The site on this target, a DUF3489 domain-containing protein from Sphingomonadaceae, posed a mixed chemical problem. An exposed tryptophan and a run of small helical residues offered nonpolar surface, but they lay among glutamines, a histidine, lysines and arginines. A binder had to cover the nonpolar patch without stranding the polar groups around it.

Target sequence: MNKTTSTKSRGGKPRGSVPQSESATRSHASNITTAKPSKQAKIVAMLVSEAGATLPVLVEATGWQSHTVRASLTGLRKRGYAITSDKVDGVRTYRAVAPE

Starting binder, a 67-residue minibinder: SEEDEDGENSEEAQQLRQFAKDYVEDAHENGTLDEVKKDIEDDKGEKDPAQRAFYRSLKKHYRKATS

Predicted structure:
């Protein structure tokens, strides 16, 4: 017989939502904030600007072919970006709005 | 020695394979697979291994979507 008196616990959960320690847990040696922007990050920066970017501009900025650039925009859409395009005077301009 | 590190196994090549998958899946959902087919047929024999990985992935997923 090793029965001890049970302590009554209010709340019923052994642990609630643990307050997150902090977002600064990356004081690790891998300092990702110093990484240069990827080619897709460059596309994002150009597309979220007011002017947006044409496909040739994006191709030049990344070195990817036009359909590869277009496919990367689809990846952005799947990540929550609102991708739009308009054709003006035969020139298609792409724009993006970052997700909230 | 990793001969598989040839450019088609690079980090960029893996990213482009994912772009191709996303592109085909989106086209399948929206009924625009004809545009994907056109892009595949416009392939000019890419010299860049990452671009080749993109096209191979594009063809692979296109065939799955139309099979």
């Amino acid at each position: 017989m090793n029965k001890t008196t049970s302590t009554k616990s209010r709340g019923g959960k052994p642990r609630g939502s643990v307050p997150q320690s902090e977002s600064a847990t990356r004081s690790h040696a891998s300092n990702i904030t110093t990484a240069k922007p990827s080619k897709q990050a460059k596309i994002v920066a150009m597309l979220v600007s007011e002017a947006g970017a044409t496909l040739p501009v994006l191709v030049e900025a990344t070195g990817w072919q036009s359909h590869t650039v277009r496919a990367s925009l689809t990846g952005l859409r799947k990540r929550g970006y609102a991708i739009t395009s308009d054709k003006v005077d035969g020139v298609r301009t792409y724009r993006a709005v970052a997700p909230e | 020695s990793e001969e598989d590190e040839d450019g088609e196994n690079s980090e960029e090549a893996q990213q482009l394979r994912q772009f191709a998958k996303d592109y085909v899946e989106d086209a399948h959902e929206n009924g625009t697979l004809d545009e994907v087919k056109k892009d595949i047929e416009d392939d000019k024999g890419e010299k860049d291994p990452a671009q080749r990985a993109f096209y191979r992935s594009l063809k692979k997923h296109y065939r799955k979507a139309t099979s």

All structures here were computed, and every effect on binding is a prediction drawn from them, not a measurement.

The binder's first helix lay across the site from the target's Lys39 and Trp64 to its Lys78, while the second and third helices met the target around His67. Each mutant was compared with the parent, the best design up to that point.

## Positions 46 and 51

Replacing Glu46 with Asn and Gln51 with Arg gave a mutant that scored below the parent. Glu46, in a binder loop, had hydrogen-bonded to the target's Gln65, and the shorter Asn made no lasting contact. Gln51, on the third helix, had hydrogen-bonded to the target's Thr68, whereas Arg lay against Gln65 instead. Either lost bond could have mattered.

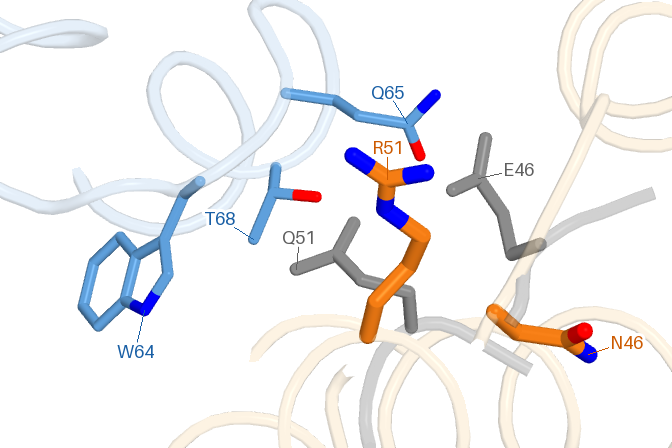
Gln51 to Arg and Glu46 to Asn near the target's Trp64, Gln65 and Thr68, with old side chains gray, new ones orange and target residues blue. Here and below, any dashes link polar atoms that lie close in one sampled model; the discussion ignores those that don't recur across predictions.

## Positions 39 and 54

Asp39 to Gln with Phe54 to Leu scored below the parent. On the second helix, Gln39 still touched the target's His67 but could not keep the salt bridge to its Arg70. On the third, the Phe54 ring had covered the target's His67, Thr68 and Ala71, and Leu reached only Thr68. That reduced coverage was a plausible cost.

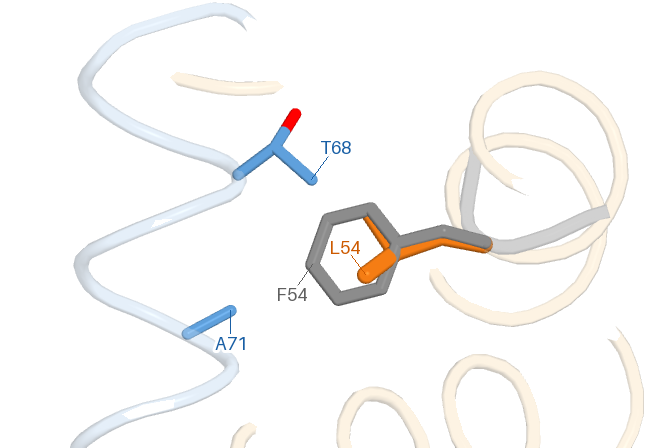
Phe54 to Leu beside the target's Thr68 and Ala71, with the old binder laid onto the new pose.

## Positions 12 and 23

With Glu12 to Lys and Tyr23 to Met, the design fell far below the parent. No reliable binding pose emerged. On the first helix, Glu12 had formed a salt bridge with the target's Lys39 and a hydrogen bond with its Trp64, while Tyr23 had covered its Ala71. Setting lysine against lysine probably hurt, although the ring was removed at the same time.

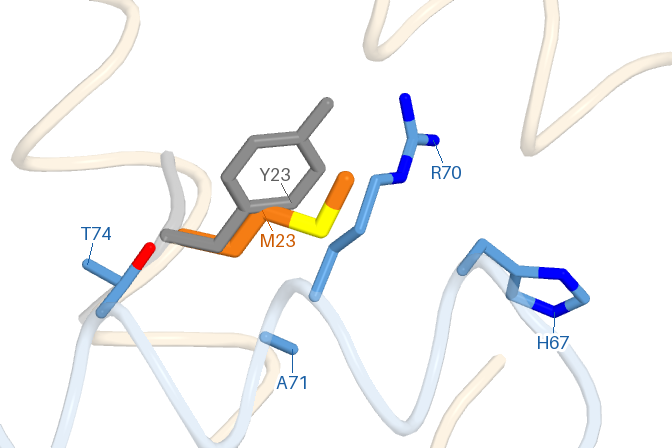
Tyr23 to Met near the target's His67, Arg70, Ala71 and Thr74.

## Positions 16 and 19

The mutant carrying Leu16 to Phe and Phe19 to Trp scored below the parent. In the middle of the first helix, Trp19 kept the old ring's contacts with the target's Gln40, Trp64, Ala71 and Ser72, while Phe16 retained Trp64 but lost Thr68. The binder's Glu12 also lost its bonds to the target, suggesting that the added bulk had shifted the helix.

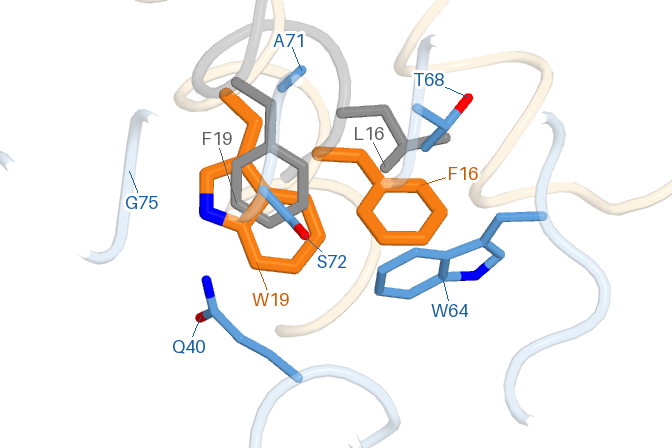
Phe19 to Trp and Leu16 to Phe against the target's Gln40, Trp64, Thr68, Ala71 and Ser72.

## Positions 12 and 39

Glu12 to Gln, paired with Asp39 to Glu, also came in below the parent. Glu39 preserved the contact with the target's His67 and the salt bridge to its Arg70. Neutral Gln12 merely rested against the target's Lys39 and Trp64, with neither salt bridge nor hydrogen bond, which made it the likelier cause.

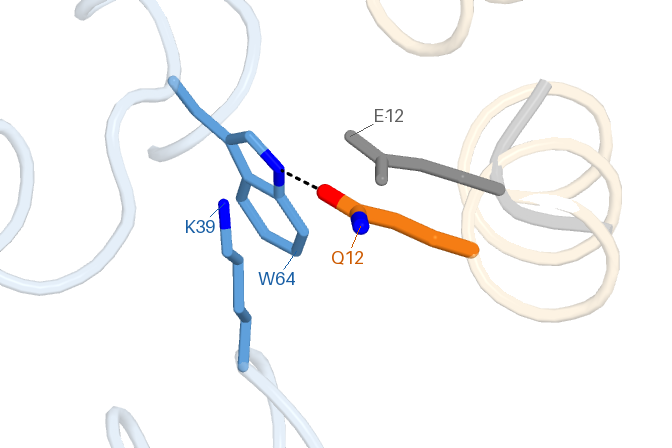
Glu12 to Gln beside the target's Lys39 and Trp64.

## Positions 6 and 57

Asp6 to Glu and Ser57 to Ala left the design about level with the parent. These positions, on the first and third helices, had no steady contact with the target before or after.

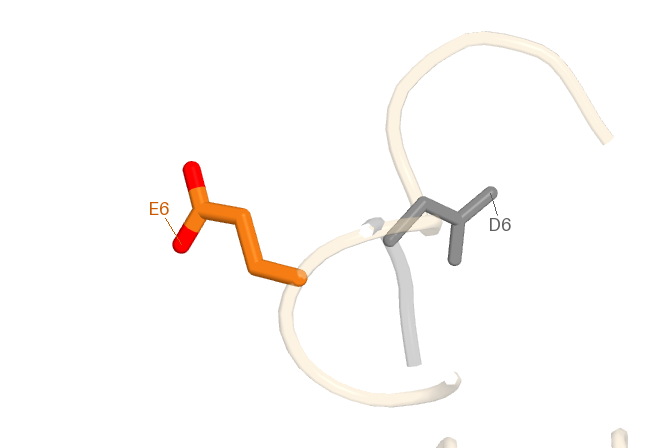
Asp6 to Glu, with no target residue close enough to draw.

## Positions 16 and 19 again

Leu16 to His with Phe19 to Trp scored below the parent. His16 kept the target's Trp64 but not its Thr68, and Trp19 no longer touched its Ala71. The binder's Asp43 gained hydrogen bonds to the target's Gln65 and His67, but Glu12 again came loose. Both mutants with Trp19 showed that loss, though both had also given up Leu16.

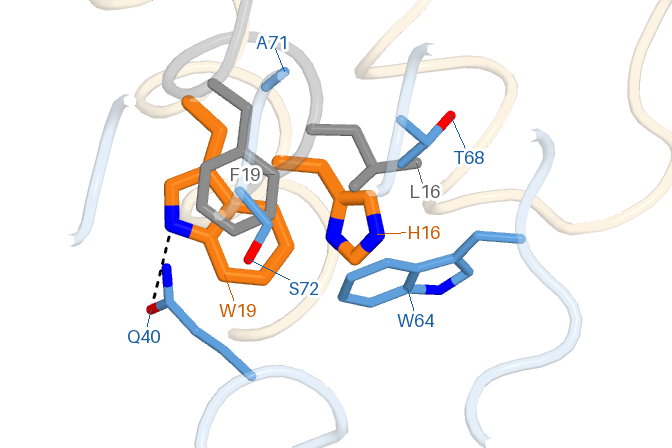
Phe19 to Trp and Leu16 to His near the target's Gln40, Trp64, Thr68, Ala71 and Ser72.

## Positions 39 and 46

Asp39 to Glu together with Glu46 to Gln scored about the same as the parent. Glu39 again held the target's His67 and Arg70, while Gln46 only grazed its Gln65. The loop's hydrogen bond therefore seemed dispensable, and the tolerance of Glu39 strengthened the earlier case against Gln12.

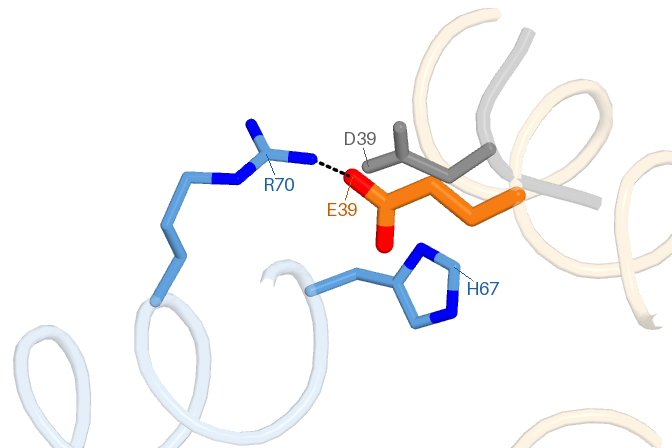
Asp39 to Glu beside the target's His67 and Arg70.

## Positions 10, 57 and 58

Ser10 to Thr, Ser57 to Ala and Leu58 to Met made no appreciable difference against the parent. All were modest changes to helical residues that stayed out of steady contact with the target.

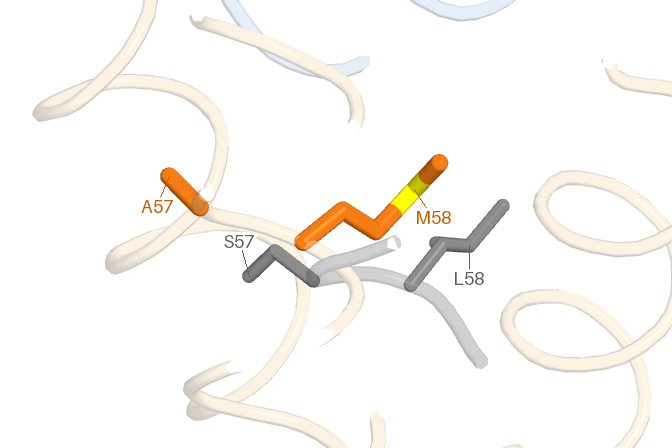
Leu58 to Met and Ser57 to Ala, with no target residue in drawing range.

## Positions 19 and 54

Phe19 to Leu and Phe54 to Tyr put the design below the parent. Leu19 kept the target's Trp64, Ala71 and Ser72 but lost its Gln40, and Tyr54 kept His67 and Thr68 but lost Ala71. Both replacements thinned the central packing, so neither could be singled out.

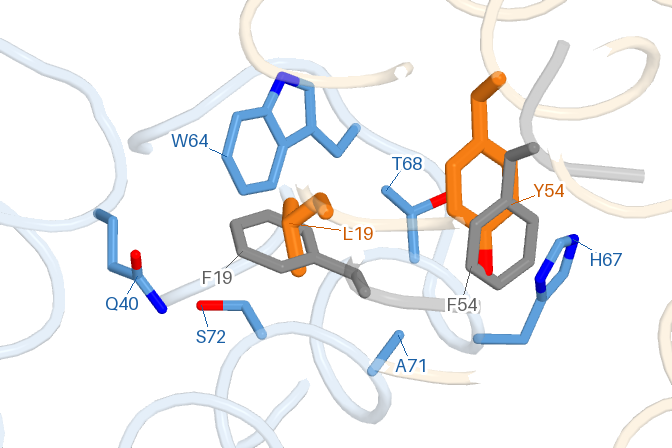
Phe19 to Leu and Phe54 to Tyr among the target's Gln40, Trp64, His67, Thr68, Ala71 and Ser72.

## Positions 19 and 39

Phe19 to Ile with Asp39 to Leu scored above the parent, and both were carried forward. Unlike Leu19, the beta-branched Ile kept the contacts with the target's Gln40, Trp64, Ala71 and Ser72. The binder's Gln15 gained a hydrogen bond to the target's Ser38, and Tyr23 reached its Thr74, perhaps because the helix seated better over a compact side chain.

Leu39 lay against the target's His67 with no bridge to Arg70. The binder's Asp26 also lost its bridge to the target's Arg77, and Phe54 left His67, so none of these contacts appeared essential. The two replacements could not be credited separately.

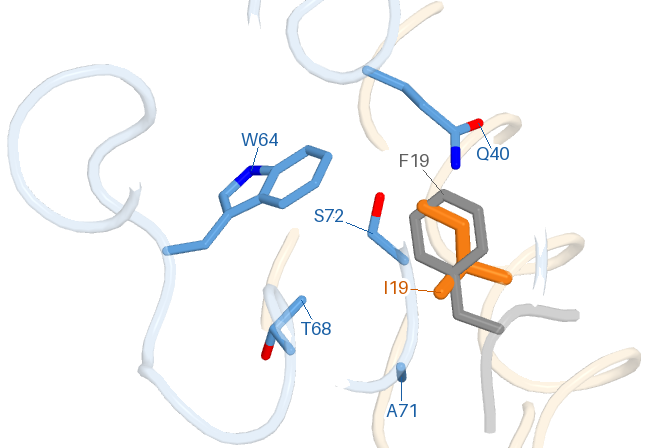
Phe19 to Ile against the target's Gln40, Trp64, Thr68, Ala71 and Ser72.

## Positions 16, 18 and 19

Leu16 to Tyr, Gln18 to Asp and Ile19 to Ala scored far below the new parent. The model found no convincing pose. Gln18 had only brushed the target's Arg79, but Leu16 and Ile19 had both rested on its Trp64. Putting a bulky ring at one position and a mere methyl at the other probably spoiled that fit.

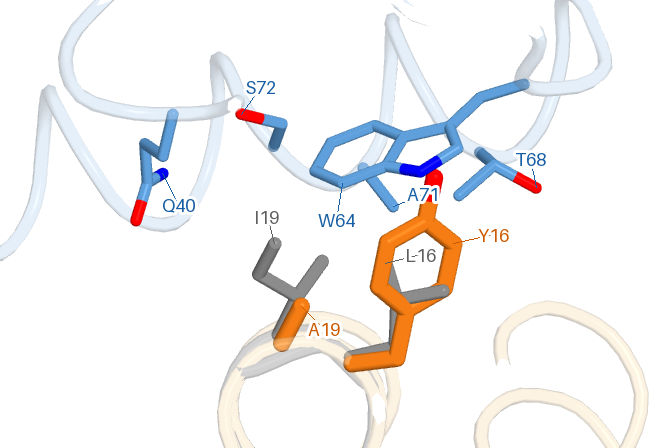
Ile19 to Ala and Leu16 to Tyr near the target's Gln40, Trp64, Thr68, Ala71 and Ser72, with the mutant laid onto the parent's pose.

## Positions 16 and 22

Leu16 to Phe with Asp22 to Gly dropped far below the parent. Again the pose was uncertain. Leu16 had touched the target's Trp64, and Asp22 its Gly75 and Lys78. Phe may have crowded the tryptophan, while glycine removed an acid beside a basic patch and may have weakened the first helix.

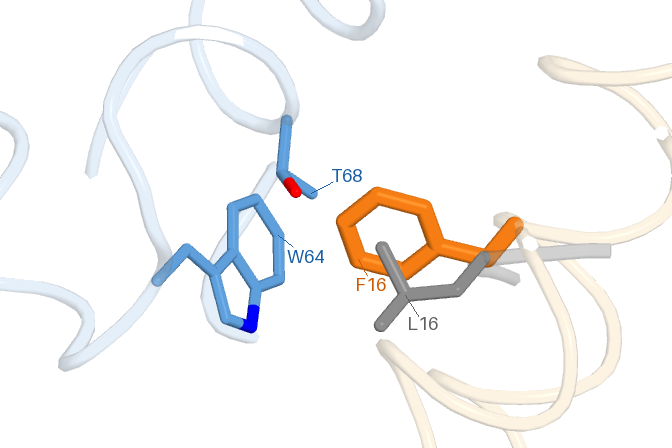
Leu16 to Phe beside the target's Trp64 and Thr68.

## Positions 15, 22 and 51

Gln15 to Tyr, Asp22 to Arg and Gln51 to Leu landed far below the parent. No dependable pose remained to inspect. Gln15 had hydrogen-bonded to the target's Ser38 and the backbone of its Gln40, and Gln51 to its Thr68. Both amides were gone, and Arg22 would have brought positive charge toward the target's Lys78. Any of these could have contributed.

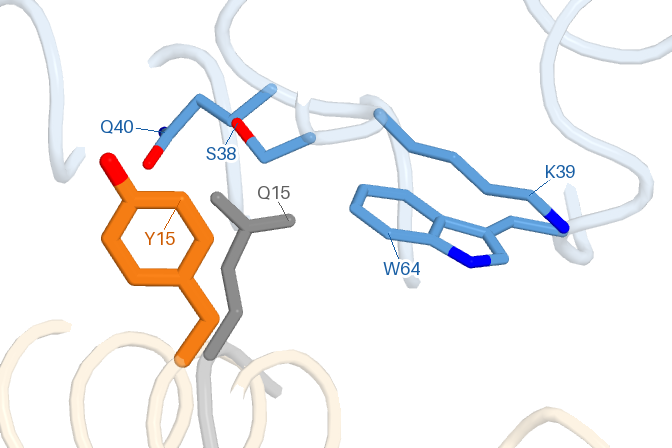
Gln15 to Tyr near the target's Ser38, Lys39, Gln40 and Trp64, with the mutant laid onto the parent's pose.

## Positions 4 and 43

Asp4 to Phe and Asp43 to Met lifted the design above the parent, and both were kept. Neither aspartate had held a steady contact, nor did Phe4. Met43, on the second helix, now packed against the target's His67, while the binder's Tyr55 lost its hydrogen bond to the target's Gln65. Extra nonpolar cover for the histidine was the likeliest benefit, though Met43 was not tested alone.

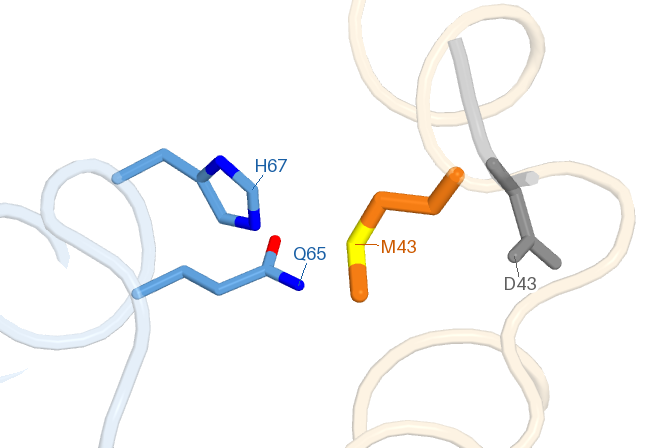
Asp43 to Met beside the target's Gln65 and His67.

## Positions 6, 38 and 56

The combination of Asp6 to Glu, Lys38 to Arg and Arg56 to Tyr scored above the parent and took its place. These residues, one on each helix, made no steady target contact in either form, so the contacts did not explain the gain.

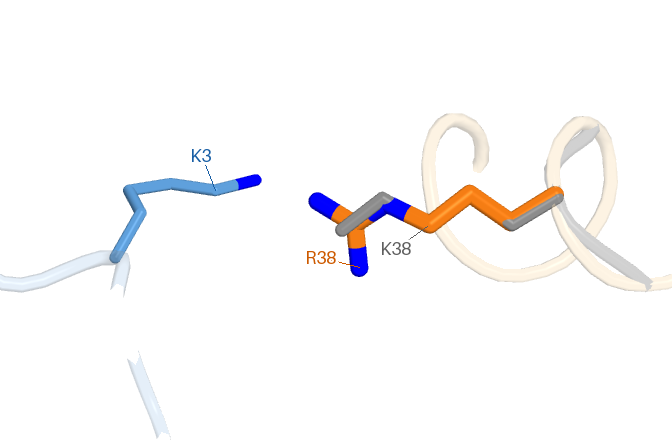
The binder's Lys38 to Arg near the target's Lys3, with the old binder laid onto the new pose.

## Positions 19 and 22

Ile19 to Thr with Asp22 to Glu scored below the parent. In this parent, Asp22 touched the target's Lys78 and bridged to its Arg79; Glu kept both and added Gly75. Thr19 held the target's Ala71 and Ser72 but lost Gln40 and Trp64. Branching alone was apparently insufficient without the reach and nonpolar surface of Ile.

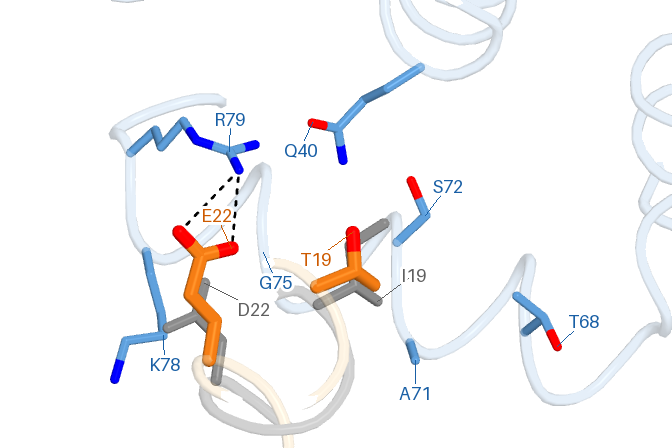
Ile19 to Thr and Asp22 to Glu near the target's Gln40, Ala71, Ser72, Gly75, Lys78 and Arg79.

## Positions 12 and 23 again

Glu12 to Met and Tyr23 to Ala sent the design far below the parent. The mutant had no credible pose. Met could not reproduce the carboxylate's bonds to the target's Lys39 and Trp64, and Ala lacked the ring that had spanned its Ala71 and Thr74. Two well-separated anchors had probably been lost together.

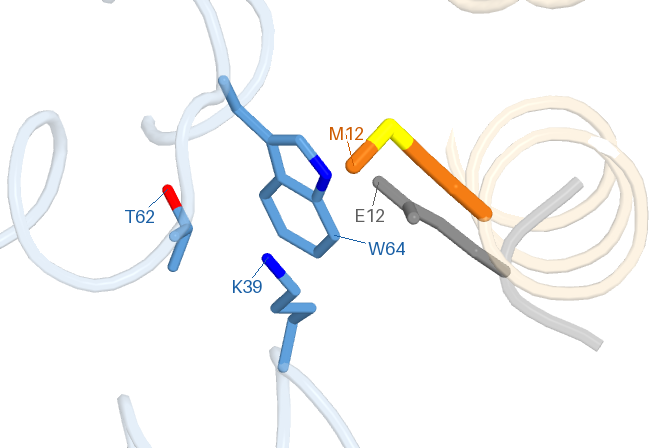
Glu12 to Met beside the target's Lys39, Thr62 and Trp64.

## Positions 25 and 51

Glu25 to Ala with Gln51 to Leu scored far below the parent. Glu25, on the first helix, had only skimmed the target's Lys78, and Ala made no steady contact. Leu51 packed against the target's Trp64 and Thr68 but gave up the contact with Gln65 and the hydrogen bond to Thr68. That bond was the stronger suspect, since the Arg51 mutant had also lost it and fallen below its parent.

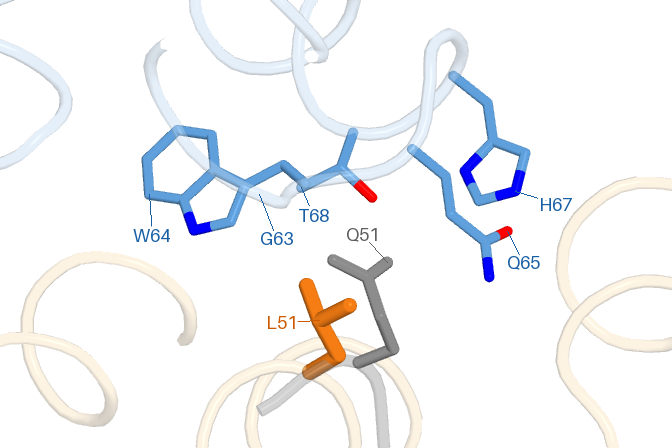
Gln51 to Leu among the target's Gly63, Trp64, Gln65, His67 and Thr68.

## The resulting design

The best design carried Asp4 to Phe, Asp6 to Glu, Phe19 to Ile, Lys38 to Arg, Asp39 to Leu, Asp43 to Met and Arg56 to Tyr. It scored far above the starting binder, and its interface was predicted with confidence.

Final sequence: SEEFEEGENSEEAQQLRQIAKDYVEDAHENGTLDEVKRLIEDMKGEKDPAQRAFYYSLKKHYRKATS

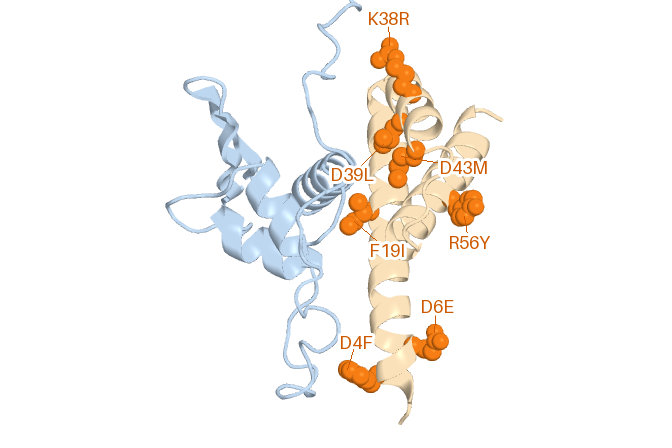
The whole final complex, with the target pale blue, the binder pale orange and side chains that differ from the start as orange spheres.

The predictions favored a closely fitted nonpolar center: Leu16 and Ile19 on the target's Trp64, with Ile19 also reaching Gln40, Ala71 and Ser72. Beside them, the rings of Tyr23 and Phe54 covered the target's Ala71 and neighboring threonines, and Leu39 and Met43 covered its His67.

Around that center, they favored specific polar partners: Glu12 for the target's Lys39 and Trp64, Gln15 for its Ser38 and Gln40 backbone, and Gln51 for its Thr68. The acids Asp22 and Glu29 paired with the target's Arg79 and Lys78, while bridges to its Arg70 and Arg77 appeared optional.

Although replacements were always tested in combination, the predictions argued against rings at binder position 16, very large or small side chains at 19, positive charge at 12 or 22, and giving up Glu12, Tyr23 or Gln51.